Binding a Greasy Patch on an ETS Domain

A patch of greasy and aromatic side chains bordered by charged ones poses a double problem: a binder must fit the nonpolar middle while placing its polar groups where they find partners or water. Here the patch belongs to an ETS domain-containing protein from Adineta steineri, and the binder is a helical miniprotein of 70 residues. All structures and effects on binding below are computed, not measured in a laboratory.

Target sequence: MDAKTHRLRPPHLFEFLLRVVQHPVYALYASYSNESEGIFQVHKPKEIADLWEKIKNRQANQPMTYENFARAIRWYYPRGIMLKTNLRHTFKFSLKILNAYIIDENDNRLIFCSKEQQ

Starting binder: SREEYIRRLVRYLEAGDYEGAIEAYREIVESGAPRPIRKVAAYLLSMIENPEKRPELRRHLRILKRALSQ

The two are predicted to dock like this:
């Protein structure tokens, strides 16, 4: 699937991260360092921020910095979506989020598995 | 550099030189490349084995070239 979504709404940042970290085509951007714990490392900080900005706002005229990208991730910590790792360029999904979502193997779409589907 | 192996793989795939792509993949594996490079390389190789995946392969090559532009 190209970077463009087929849905009407843009993905949330954590949905973007789940897809990028799990799908092999994006492994140069980021990948799990510990998949069972949901810990991943960002390999190309500038490039992943640029990719997110284009997906989030196709008309953006200002590039997103990695600092702003990482700051947006930090807002997930009090919400329990992501957890602090204290390691540079390293982030962790909560187990709740890891267990709630899967990737459709046929088209690599993120599928929400909770009872509150759709 | 280790990204040069993946650049070579991408160039072979863009040219439709799948024998060259298989050789580039073998070099990635035998060189002990980092896991992210090995993972994307294996994925790309799995796609040339299935001709129905060729249009998707072209889209994925564009994604990779963006990551490699730096």
């Amino acid at each position: 699937m190209d970077a463009k979504t087929h849905r009407l709404r843009p993905p949330h940042l954590f949905e973007f991260l789940l897809r990028v970290v799990q799908h092999p085509v994006y492994a140069l951007y980021a990948s799990y360092s510990n998949e069972s714990e949901g810990i991943f490392q960002v390999h190309k900080p500038k490039e992943i921020a640029d990719l997110w900005e284009k997906i989030k706002n196709r008309q953006a005229n200002q590039p997103m910095t990695y600092e702003n990208f990482a700051r947006a991730i930090r807002w997930y910590y009090p919400r329990g979506i992501m957890l602090k790792t204290n390691l540079r360029h390293t982030f962790k999904f909560s187990l709740k989020i890891l267990n709630a979502y899967i990737i459709d193997e046929n088209d690599n779409r993120l599928i929400f598995c909770s009872k509150e589907q759709q | 550099s280790r990204e040069e192996y993946i650049r070579r793989l991408v160039r072979y795939l863009e040219a439709g030189d799948y024998e060259g792509a298989i050789e580039a993949y073998r070099e990635i594996v035998e060189s002990g490349a980092p896991r992210p490079i090995r993972k994307v390389a294996a994925y790309l190789l799995s796609m040339i084995e299935n001709p129905e995946k060729r249009p998707e392969l072209r889209r994925h090559l564009r994604i990779l070239k963006r990551a490699l532009s730096q």

In the starting model, the binder's third and fourth helices cover the target's stretch from His23 to Tyr29, and binder Glu3 forms a salt bridge with target Lys44. Each variant makes a change in the binder and is compared with the baseline, the best design so far.

What happens on changing glutamine 70 to histidine, at the binder's tip, where it grazes target Glu47? The change is predicted to be harmless, and the baseline stays. Histidine finds no steady partner, suggesting that the original contact matters little.

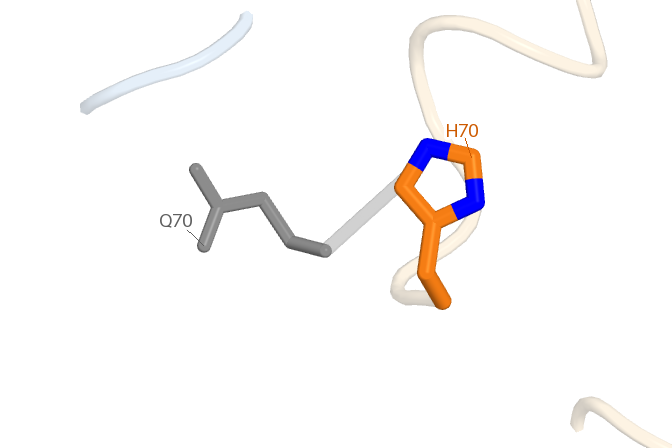
Glutamine 70 to histidine, with the old binder laid onto the new pose and the old side chain gray, the new orange, and no target residue (blue in other close-ups) near enough to draw. Throughout, dashed lines are the polar contacts of just the one model drawn; some don't hold up in repeat predictions, and the text doesn't count them.

How about glutamine 70 to arginine, bringing a positive charge to the residue that brushes target Glu47? This is predicted to be harmless, with no gain to keep. Arginine only skims target Lys44 and forms no salt bridge, probably because this end is loosely engaged.

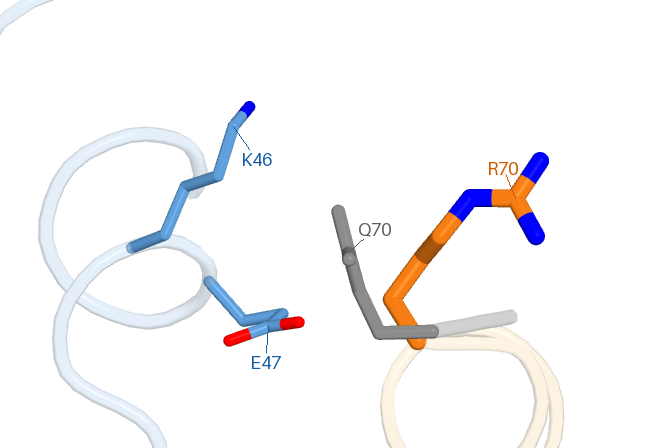
Glutamine 70 to arginine, with target Lys46 and Glu47.

Alanine 67, in the fourth helix, rests against target Leu28 and Tyr29; what does alanine 67 to leucine do? It is predicted to be harmful and is dropped. Leucine touches target Tyr26 and Tyr29, with a backbone hydrogen bond to the latter, but binder Pro36, Tyr43 and Leu64 lose contacts. The extra bulk probably pushes the binder out of its seat.

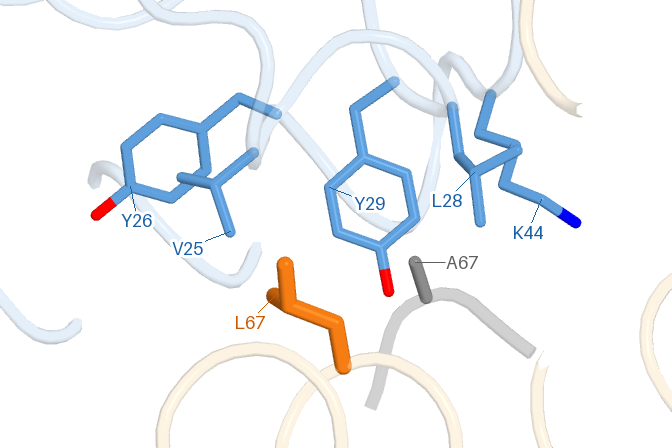
Alanine 67 to leucine, with target Val25, Tyr26, Leu28, Tyr29 and Lys44.

What follows from glutamate 56 to lysine, at a fourth-helix position with no steady target contact? The change is predicted to be very helpful, and this variant becomes the baseline. Lysine hydrogen-bonds to the backbone of target Glu105 and Asn106, while packing elsewhere shifts, with binder Leu64 now reaching target Val25. A long, positive side chain likely suits this acidic loop, which glutamate would repel.

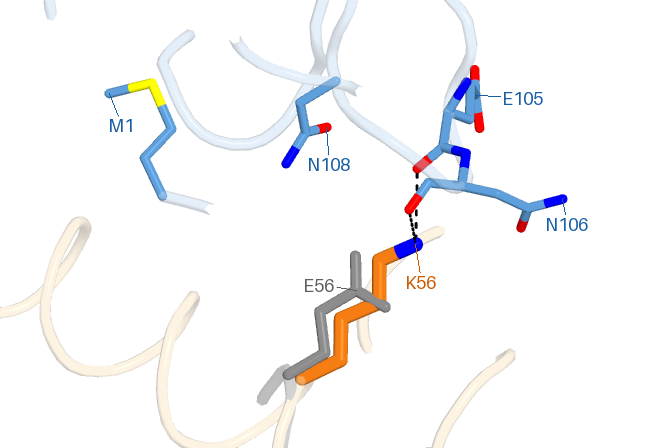
Glutamate 56 to lysine, with target Met1, Glu105, Asn106 and Asn108.

Next door, how does proline 55 to tyrosine fare, given that the proline has no lasting contact with the target? The variant is predicted to be harmful and is set aside. Tyrosine finds no partner either, and packing elsewhere rearranges. The contacts offer no clear explanation, though proline may help shape the start of the fourth helix.

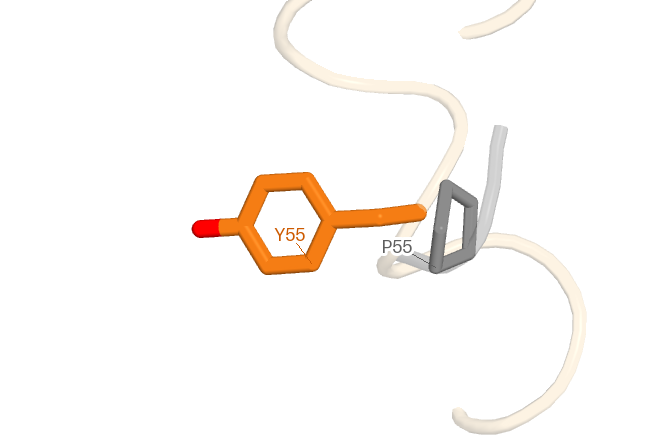
Proline 55 to tyrosine, with no target residue close enough to draw.

What is the effect of isoleucine 63 to glutamate, where the fourth helix lies against target Val25 and Tyr26? This change is predicted to be very harmful, so isoleucine stays. Glutamate still touches target Tyr26 and hydrogen-bonds to Tyr29, but leaves Val25. That bond probably cannot repay the cost of putting a charge where a branched, greasy side chain fitted.

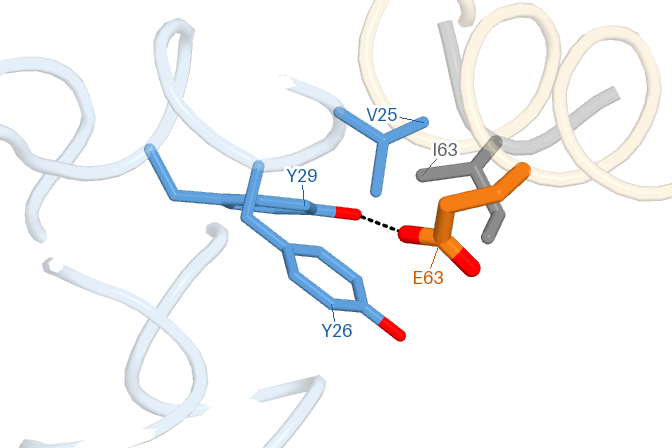
Isoleucine 63 to glutamate, with target Val25, Tyr26 and Tyr29.

Arginine 66, on the same helix, sits near the like charge of target Lys54; what comes of arginine 66 to phenylalanine? The swap is predicted to be harmful and is not kept. The ring lies against target Tyr29, Glu47 and Asp50, and binder Ile63 and Ala67 gain backbone hydrogen bonds to Tyr29. The added contacts do not explain the loss, but a nonpolar ring may be a poor neighbor for acidic groups.

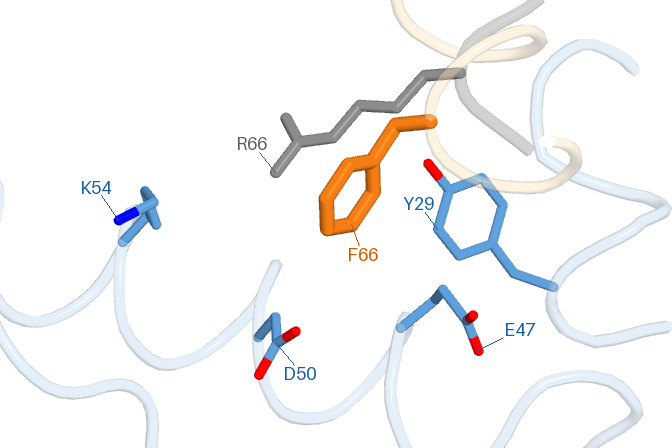
Arginine 66 to phenylalanine, with target Tyr29, Glu47, Asp50 and Lys54.

What about alanine 67 to tryptophan, where the alanine now has a backbone hydrogen bond to target Lys44 as well as touching Leu28 and Tyr29? Predicted to be very harmful, the variant is discarded. No reliable binding pose emerges. As with leucine, the likely trouble is too little room.

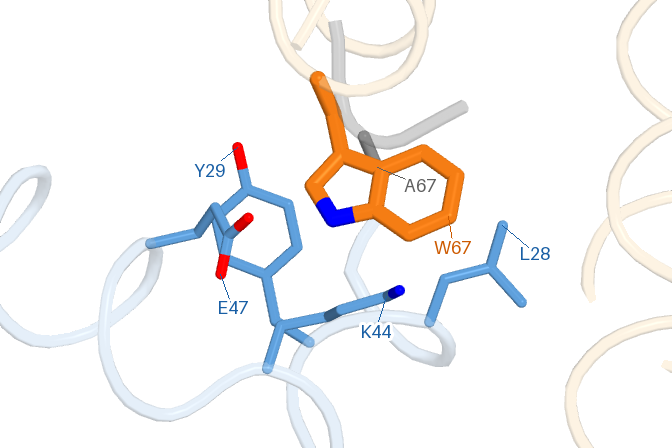
Alanine 67 to tryptophan, with target Leu28, Tyr29, Lys44 and Glu47.

In the third helix, how does proline 36 to asparagine play out, with the proline currently against target Ser31? It is predicted to be harmless, leaving the baseline as it is. Asparagine contacts target Ala27 and His43 and hydrogen-bonds to the Ala27 backbone. This edge position seems to accept either kind of side chain.

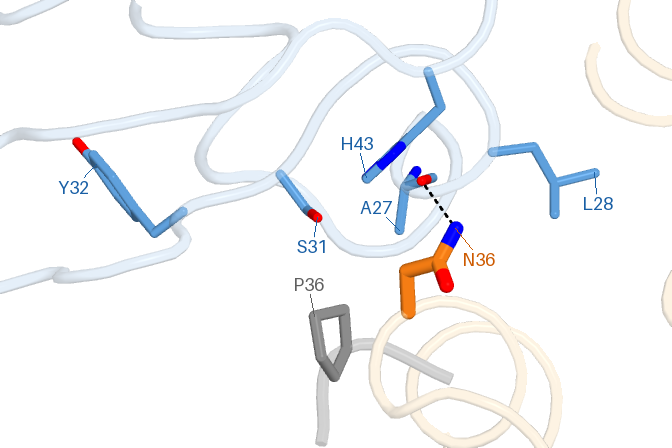
Proline 36 to asparagine, with target Ala27, Leu28, Ser31, Tyr32 and His43.

What does tyrosine 43 to histidine do to the third helix's contact with target His23 and Pro24? The change is predicted to be harmful, and tyrosine is retained. Histidine keeps the same partners, so the contacts alone give no reason. Its smaller, more polar ring may cover them less well.

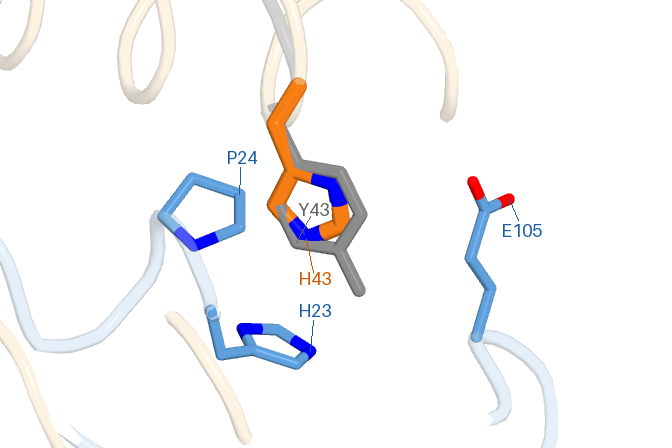
Tyrosine 43 to histidine, with target His23, Pro24 and Glu105.

Leucine 64, in the fourth helix, presses on target Val25 and Leu28; what results from leucine 64 to valine? This is predicted to be helpful, and valine joins Lys56 in the new baseline. It only grazes those residues, yet binder Lys39 gains target Pro24 and Ala27, binder Pro36 trades target Ser31 for His43, and binder Val40 leaves target Pro24. A shorter, still nonpolar side chain may let the helices settle more comfortably.

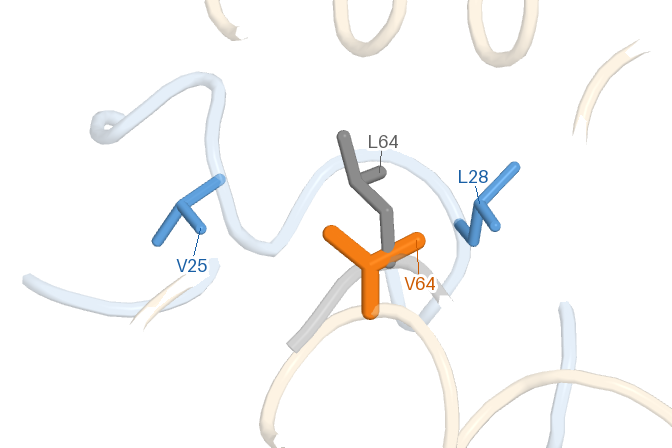
Leucine 64 to valine, with target Val25 and Leu28.

How does isoleucine 37 to valine fare, at a third-helix position that just reaches target Leu28? The trim is predicted to be harmless and is not adopted. Valine makes the same glancing contact, so the missing methyl group probably contributes little.

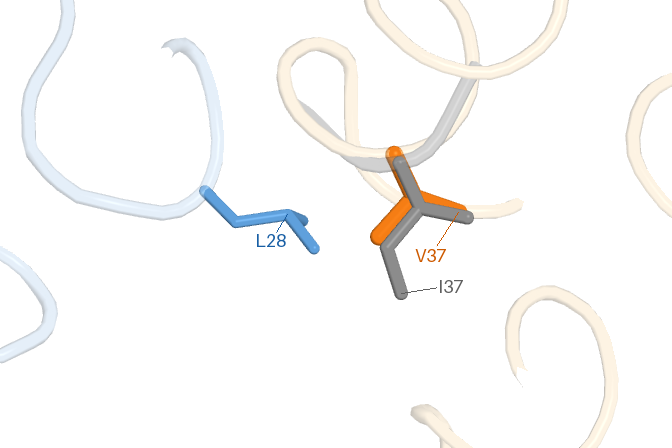
Isoleucine 37 to valine, with target Leu28.

And histidine 60 to aspartate, where the fourth helix meets target Val25? The variant is predicted to be harmless, and the baseline holds. Aspartate also rests on Val25, perhaps with its charge still exposed to water.

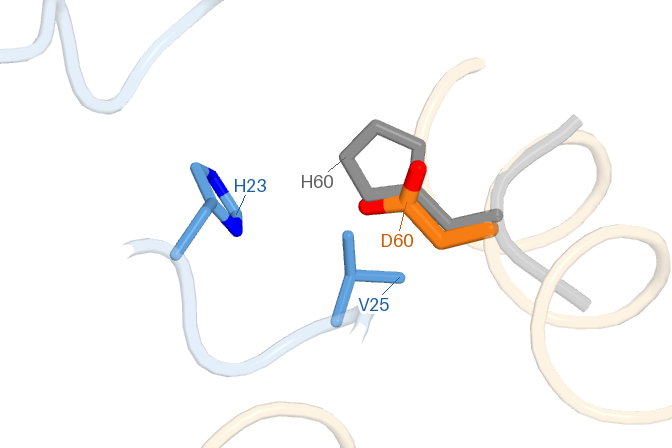
Histidine 60 to aspartate, with target His23 and Val25.

What follows from arginine 62 to glutamate, a charge reversal at a fourth-helix position with no steady target partner? This change is predicted to be harmless, without earning a place in the baseline. Glutamate has no partner either, and presumably faces solvent.

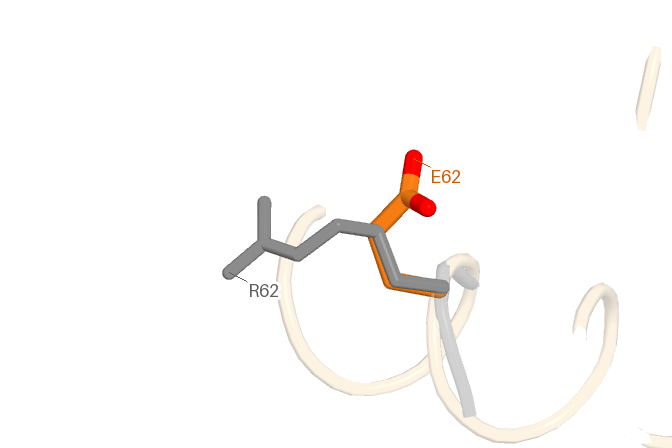
Arginine 62 to glutamate, with no target residue close enough to draw.

Isoleucine 63 now touches target Val25, Tyr26 and Tyr29, with a backbone hydrogen bond to Tyr29; what does isoleucine 63 to methionine bring? It is predicted to be harmful and is rejected. Methionine keeps Val25 and Tyr26 but loses Tyr29, although binder Arg66 reaches target Leu51. Together with the glutamate variant, this suggests that isoleucine's branched shape matters along with its greasiness.

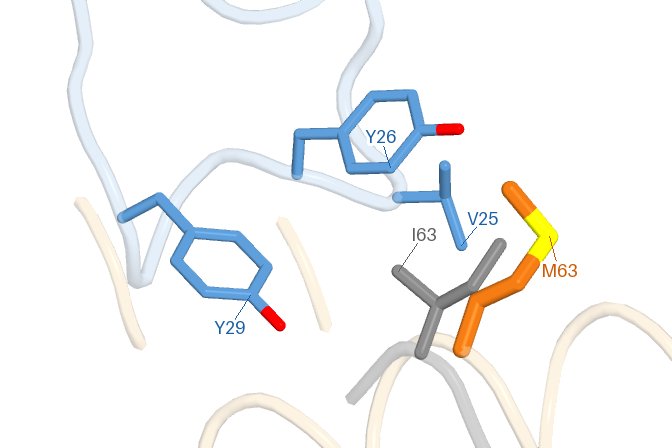
Isoleucine 63 to methionine, with target Val25, Tyr26 and Tyr29.

In the binder's tail, what happens with leucine 68 to valine, where the leucine leans on target Leu28? The change is predicted to be harmless, and leucine remains. Valine hardly reaches Leu28, but binder Ile6 now touches it, which may compensate.

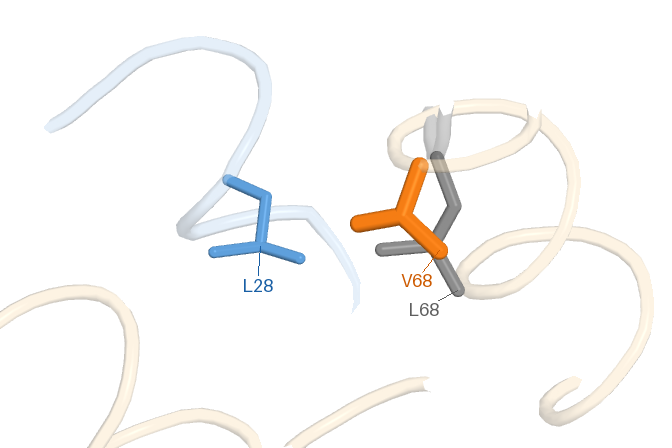
Leucine 68 to valine, with target Leu28.

With Val64 in place, how does alanine 67 to tryptophan fare, given that alanine contacts target Leu28 and Tyr29 and makes backbone hydrogen bonds to Tyr29 and Lys44? Here too it is predicted to be very harmful, so alanine stays. Tryptophan lies against Tyr29 and Lys44, but those hydrogen bonds vanish, as do binder Ile63's bond to target Tyr29 and binder Leu68's contact with target Leu28. The large ring probably props the helix away.

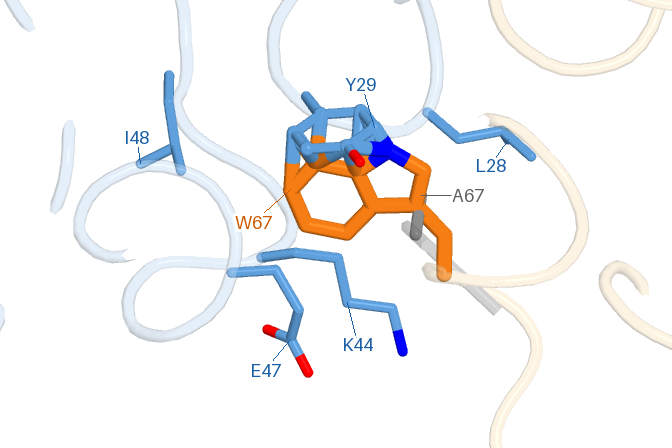
Alanine 67 to tryptophan, with target Leu28, Tyr29, Lys44, Glu47 and Ile48.

What comes of valine 64 to glutamate, where the valine lightly touches target Val25 and Leu28? The variant is predicted to be very harmful and is abandoned. The model cannot place the binder with confidence. Even a light contact can be shielded from water, and a charge is likely costly beside these greasy residues.

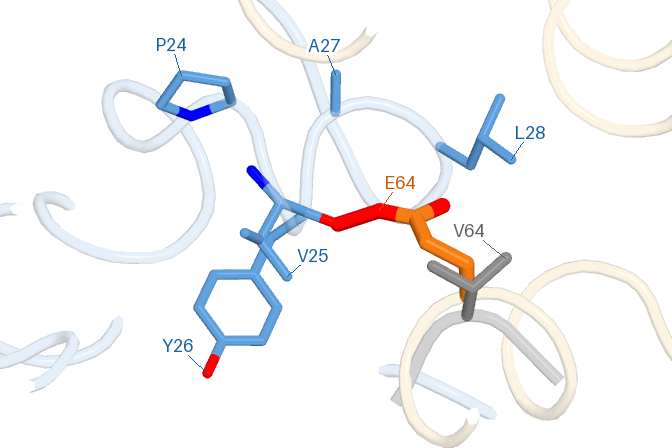
Valine 64 to glutamate, with target Pro24, Val25, Tyr26, Ala27 and Leu28.

The best design overall carries glutamate 56 to lysine and leucine 64 to valine. It is predicted to bind far better than the starting binder, with a confidently modelled interface in which binder Lys56 hydrogen-bonds to the backbone of target Asn106 and forms a salt bridge with target Asp107.

Final binder: SREEYIRRLVRYLEAGDYEGAIEAYREIVESGAPRPIRKVAAYLLSMIENPEKRPKLRRHLRIVKRALSQ

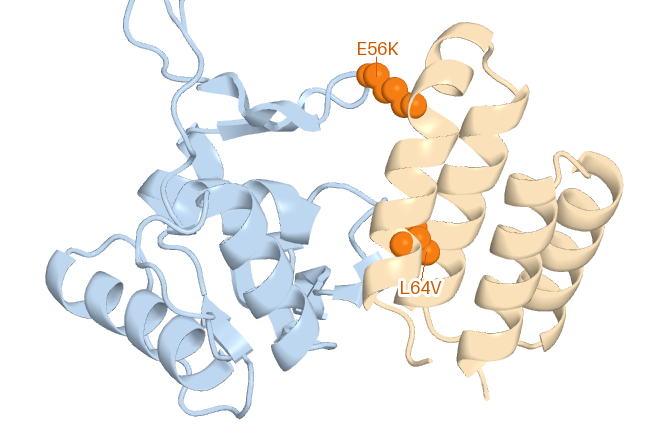
The whole final complex, with the target pale blue, the binder pale orange, and the changed side chains, Lys56 and Val64, as orange spheres.

For this target, the predictions favor close, uncrowded cover of the His23 to Tyr29 stretch, plus a positive charge aimed at the Glu105 to Asp107 loop. On the binder, that means lysine at 56, a large aromatic ring such as tyrosine at 43, branched isoleucine at 63, compact nonpolar valine at 64, and tiny alanine at 67, where the backbone approaches the target. Binder Glu3, Lys39 and Val40 also contribute contacts, though they go untested, while positions 36, 37, 60, 62, 68 and 70 tolerate the changes tried. The predictions argue against bulk at 67, negative charge at 63 or 64, methionine at 63, histidine at 43, and aromatic replacements for Pro55 or Arg66.